Engineer: The target is the tail assembly chaperone from Stappiaceae: MSQKTTPVELTLEEPVEHGGKTFDKLTFARKRKVRDLVAADDYKSILQKTGAVYASMAGVPAEVILDLDADDYANLEEQVAPLMGKSWEDVKMGFLTEEAASYGMQTAVQAELAKRAKASD

The starting minibinder is: SEYEEFLKKIEELEKKYPNDPVKLVEELLKEPIVQKNEDLQEDHELLLMTIQNREKKGYDFLAKRLTKKFMAILKDYTRTMIEIEKAEKNQ

This is the structural model for those sequences.
Amino acid sequence: MSQKTTPVELTLEEPVEHGGKTFDKLTFARKRKVRDLVAADDYKSILQKTGAVYASMAGVPAEVILDLDADDYANLEEQVAPLMGKSWEDVKMGFLTEEAASYGMQTAVQAELAKRAKASD
Amino acid sequence: SEYEEFLKKIEELEKKYPNDPVKLVEELLKEPIVQKNEDLQEDHELLLMTIQNREKKGYDFLAKRLTKKFMAILKDYTRTMIEIEKAEKNQ
Repeated sequence: MSQKTTPVELTLEEPVEHGGKTFDKLTFARKRKVRDLVAADDYKSILQKTGAVYASMAGVPAEVILDLDADDYANLEEQVAPLMGKSWEDVKMGFLTEEAASYGMQTAVQAELAKRAKASD
Repeated sequence: SEYEEFLKKIEELEKKYPNDPVKLVEELLKEPIVQKNEDLQEDHELLLMTIQNREKKGYDFLAKRLTKKFMAILKDYTRTMIEIEKAEKNQ
């Protein structure tokens, strides 16, 4: 039996300004769902993808999470961990796998273009 | 070109193994382009390890989803390499 979910409320030591609004508190009222993983699809890096998941759960723009003070972000991760589920660490490993592949292949393309430009000289 | 043949093979393997991401990646690891390029080989080996672990834990949906995203990245890379080759020939 799952425990009853209690909202996680996080008061930010450093409020975030975004879109003319001040965010001084984040509320996580539910466990992570598949839709939160889909929110990560718009981003490439592990930090951006991870932040997008948290933003989806909190109902804020991803930029709010990405602009958090580093200590507020660390506190967020600690406090929301019970909501993220058993698979969350595997999901984050997958984000890393995607980032490594994208970076490595993009770097290989740039190296090839540089080689061809040099050969043309 | 080698990349054009690779793209065809990627798409063929996707159709052959639509529900078996481990087998798909195992077959991709046999391809000469992947074997010749250490970075590509490492990317595929990391993917294989990750999706095998997910399947062991019963996270089959996550294994399939990650593999689909990797395949999109791989096809984009392969198409870019083809375009580089074509641009060179048209000079």

Analyst: All structures and binding changes here are computed predictions, not laboratory measurements.

Engineer: The first round is Leu74Arg, in the binder's fifth helix, where leucine rests against target Met105. What happens?

Analyst: It is strongly disfavored by the calculation, and no reliable binding pose emerges. A charged side chain probably suits the greasy methionine poorly. The starting design remains the baseline.

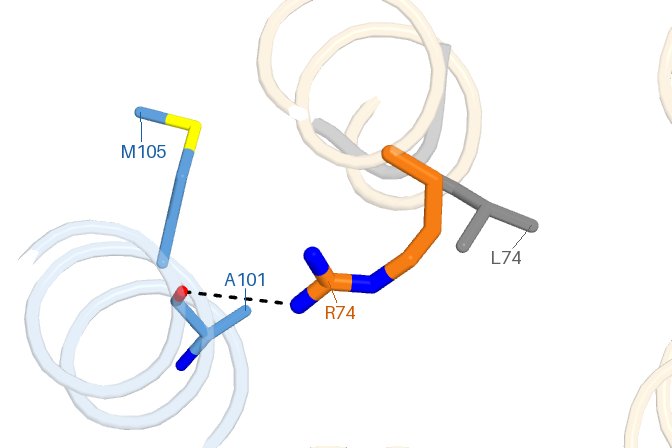
Leu74Arg near target Ala101 and Met105, with the old side chain gray, the new one orange and target residues blue. In every panel, a dashed line is a polar contact in that particular model; the text follows the consensus of the predictions, so the two can differ.

Engineer: What about Ile73Phe + Glu88Gln? In the same helix, Ile73 touches target Met105 and Glu88 forms a salt bridge with target Arg116.

Analyst: The pair is predicted to be harmful. Phe73 touches target Glu98 and Met105, while Gln88 stays against Arg116 without the salt bridge. Either the lost charge pairing or the bulkier ring could be responsible.

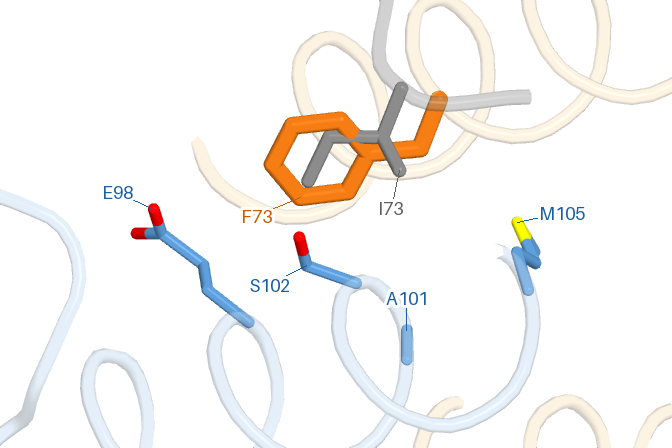
Ile73Phe beside target Glu98, Ala101, Ser102 and Met105.

Engineer: Next is Phe61Arg + Phe70Arg + Leu74Val + Thr80Ile. On the target, Phe61 grazes Val34, Phe70 covers Ala101 and Met105, Leu74 meets Met105, and Thr80 meets Val109.

Analyst: This is predicted to be very harmful, leaving no dependable complex. Putting a charge at 70 while shrinking 74 may undo the hydrophobic cluster around Met105, though neither is isolated.

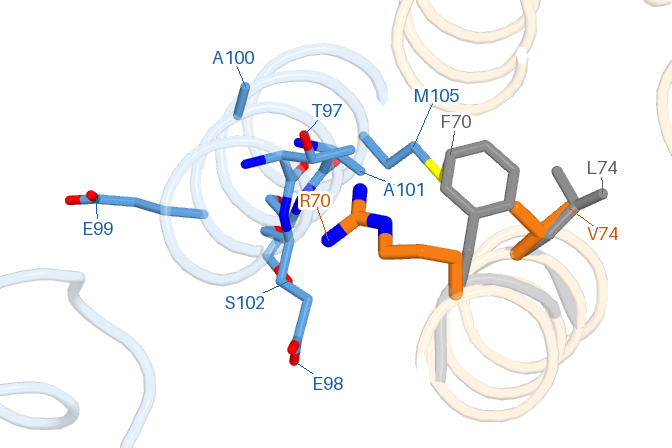
Phe70Arg + Leu74Val laid onto the earlier pose, along target Thr97 through Ser102.

Engineer: And Ile73Phe + Tyr77Trp? Both original residues contact target Met105, and Tyr77 also reaches target Val109.

Analyst: The calculation strongly disfavors them and cannot place the binder with confidence. Two enlarged side chains one turn apart might crowd the target helix.

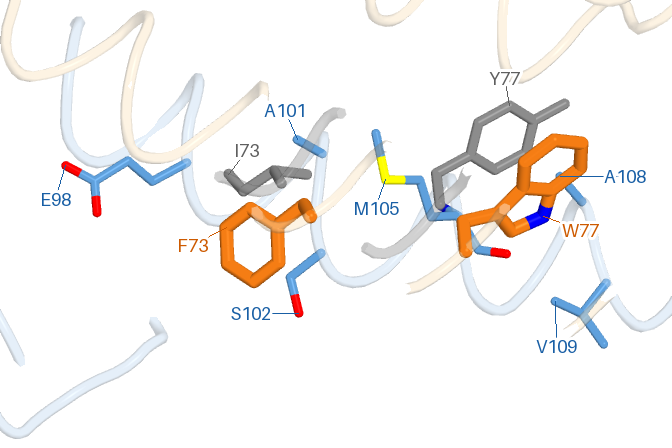
Ile73Phe + Tyr77Trp around target Ala101, Met105 and Val109.

Engineer: How does Leu47Gly + Glu85Lys fare? Leu47, in the fourth helix, lies against target Thr97, and Glu85, in the fifth, brushes target Arg116.

Analyst: It is predicted to be harmless but no better, so the baseline stays. Lys85 forms a salt bridge with target Glu112, while Gly47 hardly reaches Thr97 and some packing on target Met105 and Glu98 disappears. Gains and losses may cancel.

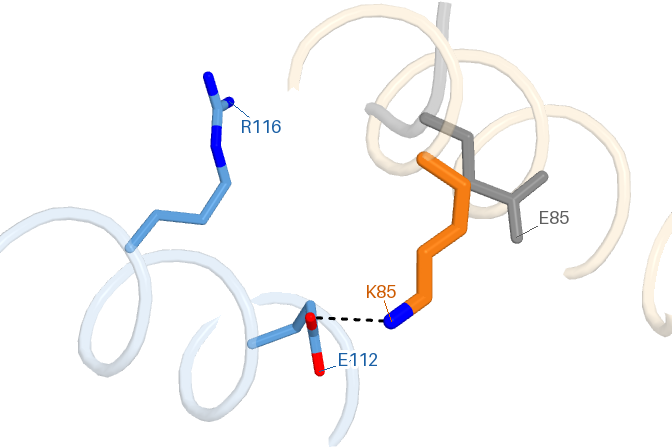
Glu85Lys with target Glu112 and Arg116.

Engineer: Then comes Thr50Ile + Lys69Asn. Thr50 hydrogen-bonds to target Thr97. Lys69 forms salt bridges with target Asp41 and Glu98, but sits near target Lys49.

Analyst: This pair is favored by the calculation and becomes the baseline. Ile50 rests on Thr97, Asn69 hydrogen-bonds to Glu98, and binder Arg54 gains a salt bridge with target Asp90. Isoleucine may suit threonine's methyl group, and asparagine may relieve repulsion from Lys49, but their contributions cannot be separated.

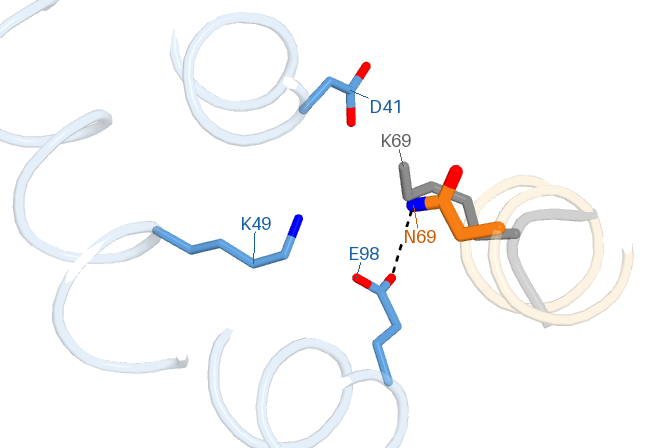
Lys69Asn among target Asp41, Lys49 and Glu98.

Engineer: What does Asp43Asn do? In this baseline, the fourth-helix aspartate only skims target Ala101 and Met105.

Analyst: It is predicted to be harmful and is dropped. Asn43 settles against Ala101, but binder Arg54 loses its salt bridge with target Asp90, and binder Leu66 leaves target Thr97. The cost may come from these shifts elsewhere.

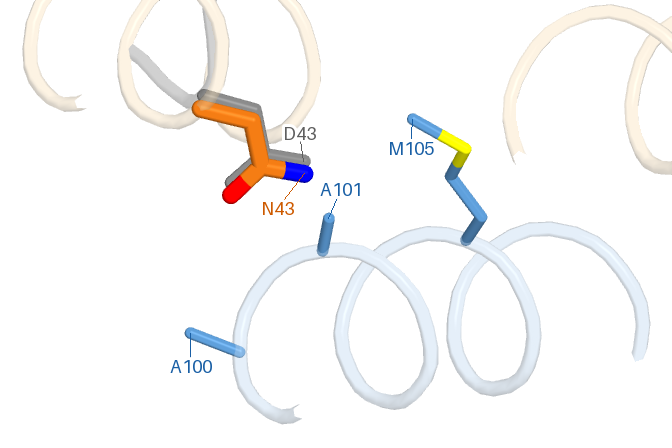
Asp43Asn near target Ala100, Ala101 and Met105.

Engineer: Consider Ile50Val + Phe70Trp + Met81Tyr + Glu88Trp. On the target, Ile50 touches Thr97, Phe70 touches Ala101 and Met105, Met81 touches Val109 and Glu112, and Glu88 pairs with Arg116.

Analyst: The set is heavily disfavored by the calculation, with no trustworthy pose. Three larger aromatics on one helix may not fit, and tryptophan cannot keep the salt bridge.

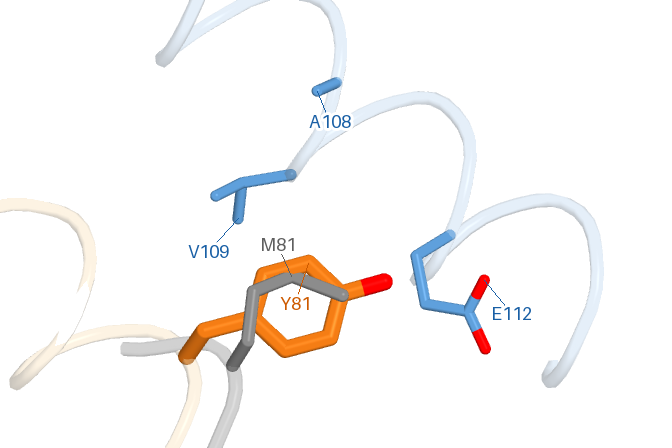
Met81Tyr beside target Ala108, Val109 and Glu112.

Engineer: What about Arg54Val + Leu66Arg + Phe70Tyr + Thr80Phe? Arg54 pairs with target Asp90, and Leu66 lies over target Gly94, Thr97 and Glu98. Phe70 meets target Ala101 and Met105, and Thr80 target Val109.

Analyst: Together they are predicted to be very harmful, and the binder's placement becomes uncertain. Arginine may fit badly where leucine lies close over glycine, although any of the four could contribute.

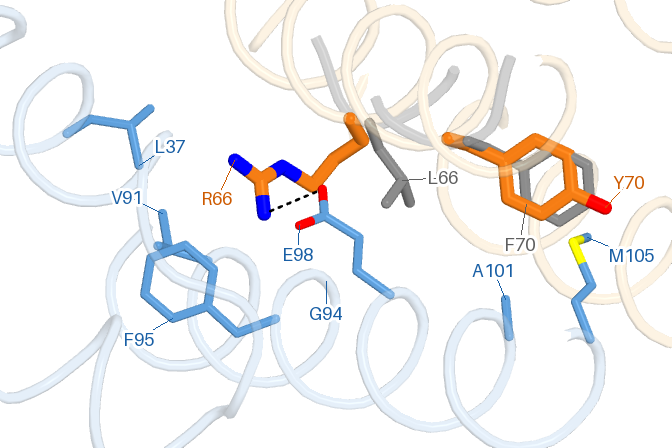
Leu66Arg + Phe70Tyr near target Gly94, Glu98, Ala101 and Met105.

Engineer: The next round is Asp43Val + Phe70Asn + Leu74Phe + Ile84Glu. The first three sit around target Ala101 and Met105, while Ile84 leans on target Leu113 and Arg116.

Analyst: The calculation strongly disfavors it and finds no convincing complex. Polar residues at 70 and 84 plausibly weaken two separate hydrophobic contacts.

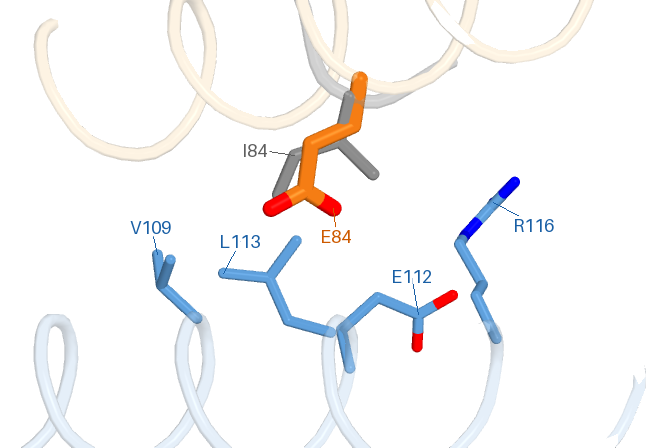
Ile84Glu laid onto the earlier pose, with target Val109, Glu112, Leu113 and Arg116.

Engineer: And Tyr59Asn + Glu88Asp? Tyr59, in the loop between the two helices, rests on target Ser87 and Asp90. Glu88 pairs with target Arg116.

Analyst: That is disfavored by the calculation. Asp88 keeps the salt bridge, but Asn59 scarcely reaches its neighbors, and binder Phe70 loses target Met105. The missing tyrosine ring seems the likelier cause, though it is not isolated.

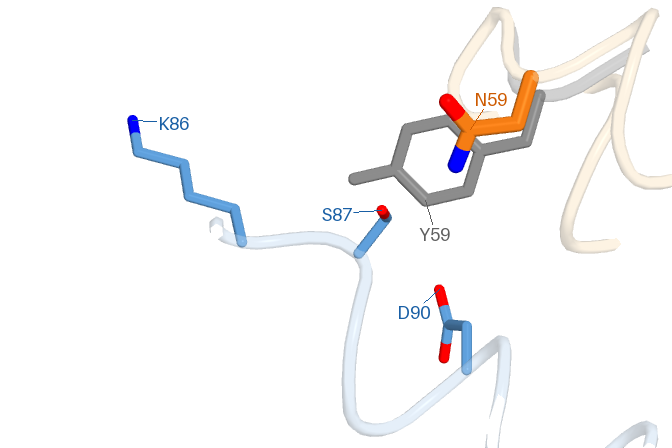
Tyr59Asn with target Lys86, Ser87 and Asp90.

Engineer: How about Arg65Asn + Leu66Met + Ile73Arg + Leu74Tyr? On the target, Arg65 touches Leu37 and pairs with Asp41, and Leu66 covers Gly94, Thr97 and Glu98. Ile73 meets Glu98, Ser102 and Met105, and Leu74 meets Met105.

Analyst: It is predicted to be very harmful. Arg73 pairs with Glu98 and hydrogen-bonds to Ser102 and the target's Lys44 backbone, Asn65 hydrogen-bonds to Asp41, and Tyr74 stays on Met105. However, Met66 loses Glu98, and the salt bridges from binder positions 54 and 65 vanish. New polar contacts may not repay the cost of shedding water and disturbing the packing.

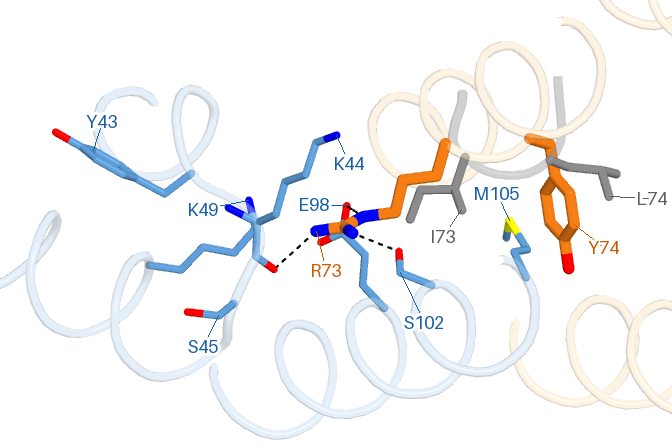
Ile73Arg + Leu74Tyr near target Lys44, Glu98, Ser102 and Met105.

Engineer: Next is Asp39Ile, in the fourth helix, where aspartate has no consistent contact with the target.

Analyst: This substitution is predicted to be helpful and joins the baseline. Ile39 lies against target Gly104, Thr107 and Ala108, and binder Asp43 now meets target Ala101. Those small target residues probably leave room for a branched hydrophobic side chain to extend the interface.

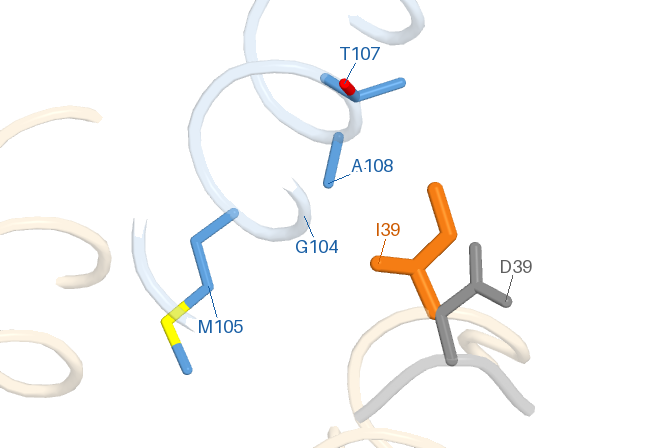
Asp39Ile beside target Gly104, Met105, Thr107 and Ala108.

Engineer: What does Asp43Asn do on this baseline, with the aspartate against target Ala101?

Analyst: Here it is predicted to make little difference and is not kept. Asn43 only brushes target Ala100, Ala101, Gly104 and Met105. Since the same substitution is disfavored without Ile39, its effect seems to depend on its neighbors.

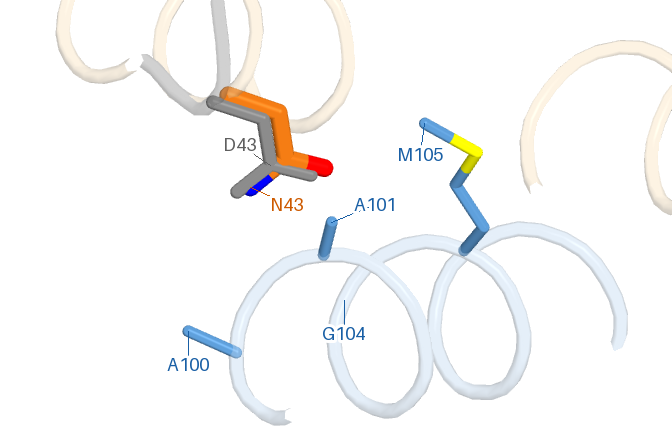
Asp43Asn with target Ala100, Ala101, Gly104 and Met105.

Engineer: Then Asp43Asn + Leu46Phe + Arg54Met + Asn69Lys? Asp43 touches target Ala101, Leu46 has no stable partner, Arg54 pairs with target Asp90, and Asn69 hydrogen-bonds to target Glu98.

Analyst: The combination is favored by the calculation, and all four carry forward. Phe46 spreads over target Met93, Leu96 and Thr97, and the restored Lys69 pairs with target Asp41. Asn43 and Met54 make only glancing contact. Binder Ile50 shifts to Met93, Leu47 meets Thr97, and Asn53 hydrogen-bonds to Asp90. Broader hydrophobic coverage and the restored salt bridge may both help, but no single substitution can take the credit.

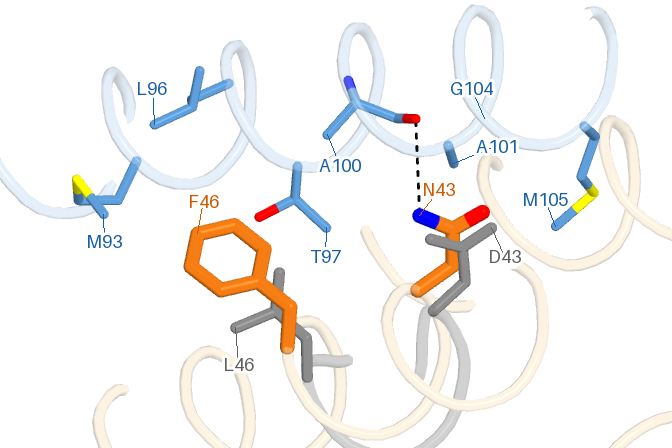
Asp43Asn + Leu46Phe along target Met93, Leu96, Thr97 and Ala101.

Engineer: What about Ile73Lys? The isoleucine now contacts target Ala101 and Met105.

Analyst: It is predicted to be harmless, without a gain, so isoleucine stays. Lys73 lies along target Glu98 and hydrogen-bonds to target Ser102, while binder Lys69 gains a salt bridge with Glu98. This position seems to border both polar and greasy surface, allowing a trade.

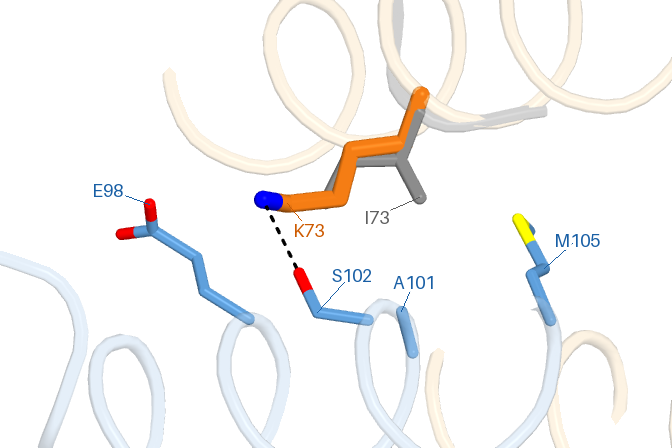
Ile73Lys among target Glu98, Ala101, Ser102 and Met105.

Engineer: And Leu47Ile + Arg65Met + Lys69Thr + Tyr77Lys? Leu47 touches target Thr97, Arg65 and Lys69 both pair with target Asp41, and Tyr77 covers target Met105, Ala108 and Val109.

Analyst: These are strongly disfavored by the calculation, which yields no reliable pose. Removing both partners of Asp41 while placing a charge on a hydrophobic patch is a plausible explanation.

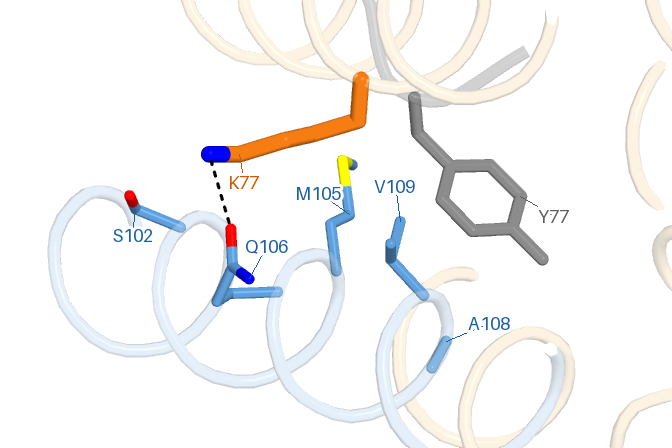
Tyr77Lys near target Met105, Ala108 and Val109.

Engineer: How does Phe46Asn fare? The ring lies across target Met93, Leu96 and Thr97.

Analyst: The calculation is indifferent, and the baseline stands. Asn46 only grazes Thr97, and binder Leu47 loses that contact. The contacts do not explain this tolerance, but it argues against crediting Phe46 alone for the earlier gain.

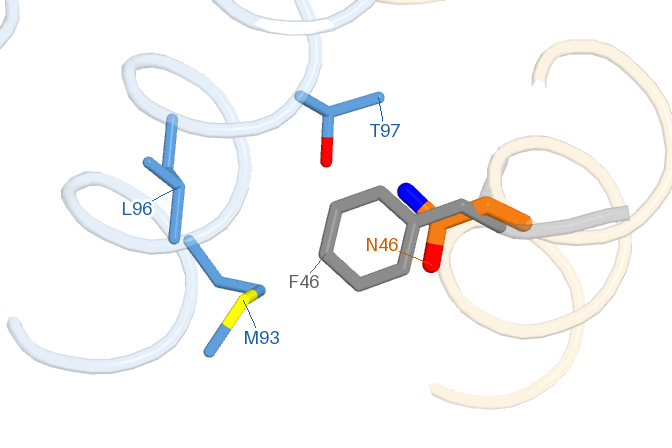
Phe46Asn beside target Met93, Leu96 and Thr97.

Engineer: What about Asn53Ser, in the fourth helix, where asparagine hydrogen-bonds to target Asp90?

Analyst: It is predicted to be harmless but brings no improvement, so it is not adopted. Ser53 hardly reaches Asp90. The hydrogen bond appears dispensable, perhaps because binder Lys57 and Tyr59 also engage that aspartate.

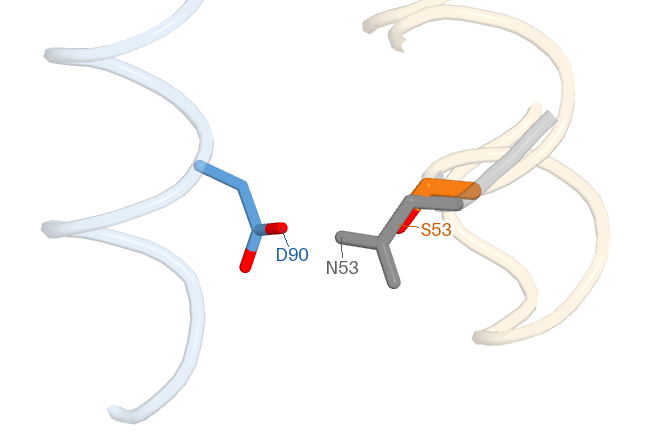
Asn53Ser next to target Asp90.

Engineer: Which design is best overall?

Analyst: The one carrying Asp39Ile + Asp43Asn + Leu46Phe + Thr50Ile + Arg54Met, with position 69 back at lysine. It is strongly favored over the start by the calculation, and its interface is predicted with confidence. Its sequence is: SEYEEFLKKIEELEKKYPNDPVKLVEELLKEPIVQKNEILQENHEFLLMIIQNMEKKGYDFLAKRLTKKFMAILKDYTRTMIEIEKAEKNQ

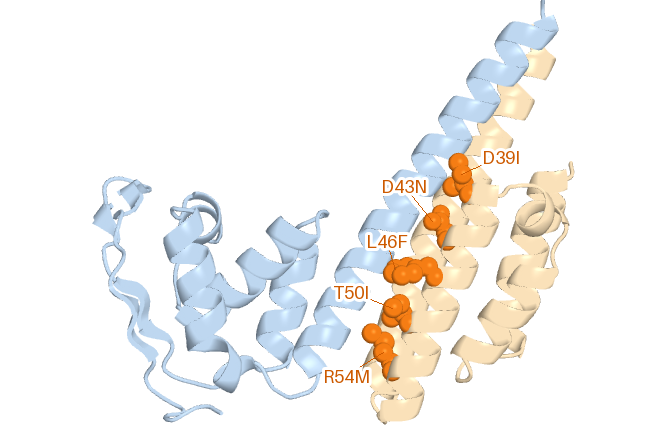
The whole final complex, with the target pale blue, the binder pale orange and side chains that differ from the start as orange spheres.

Engineer: So what does this target want from a binder?

Analyst: The predictions favor two helices laying hydrophobic side chains along the target helix from Ser87 to Arg116. Binder Leu66 covers target Gly94, while binder Phe70, Leu74 and Tyr77 surround target Met105. Farther along, binder Thr80, Met81 and Ile84 cover target Val109 and Leu113. Isoleucine at binder position 39 is the only gain isolated by a single substitution.

Around that strip, the favored design matches charges: binder Arg65 and Lys69 with target Asp41, binder Lys57 with target Asp90, and binder Glu88 with target Arg116. It also keeps the Tyr59 ring in its loop. Binder positions 46, 53 and 73 each tolerate a polar replacement.

The clearest thing to avoid is arginine at binder position 74. With less certainty, because the substitutions come in groups, the predictions also disfavor polar residues at 70, larger aromatics along the fifth helix, and removing both positive partners of target Asp41.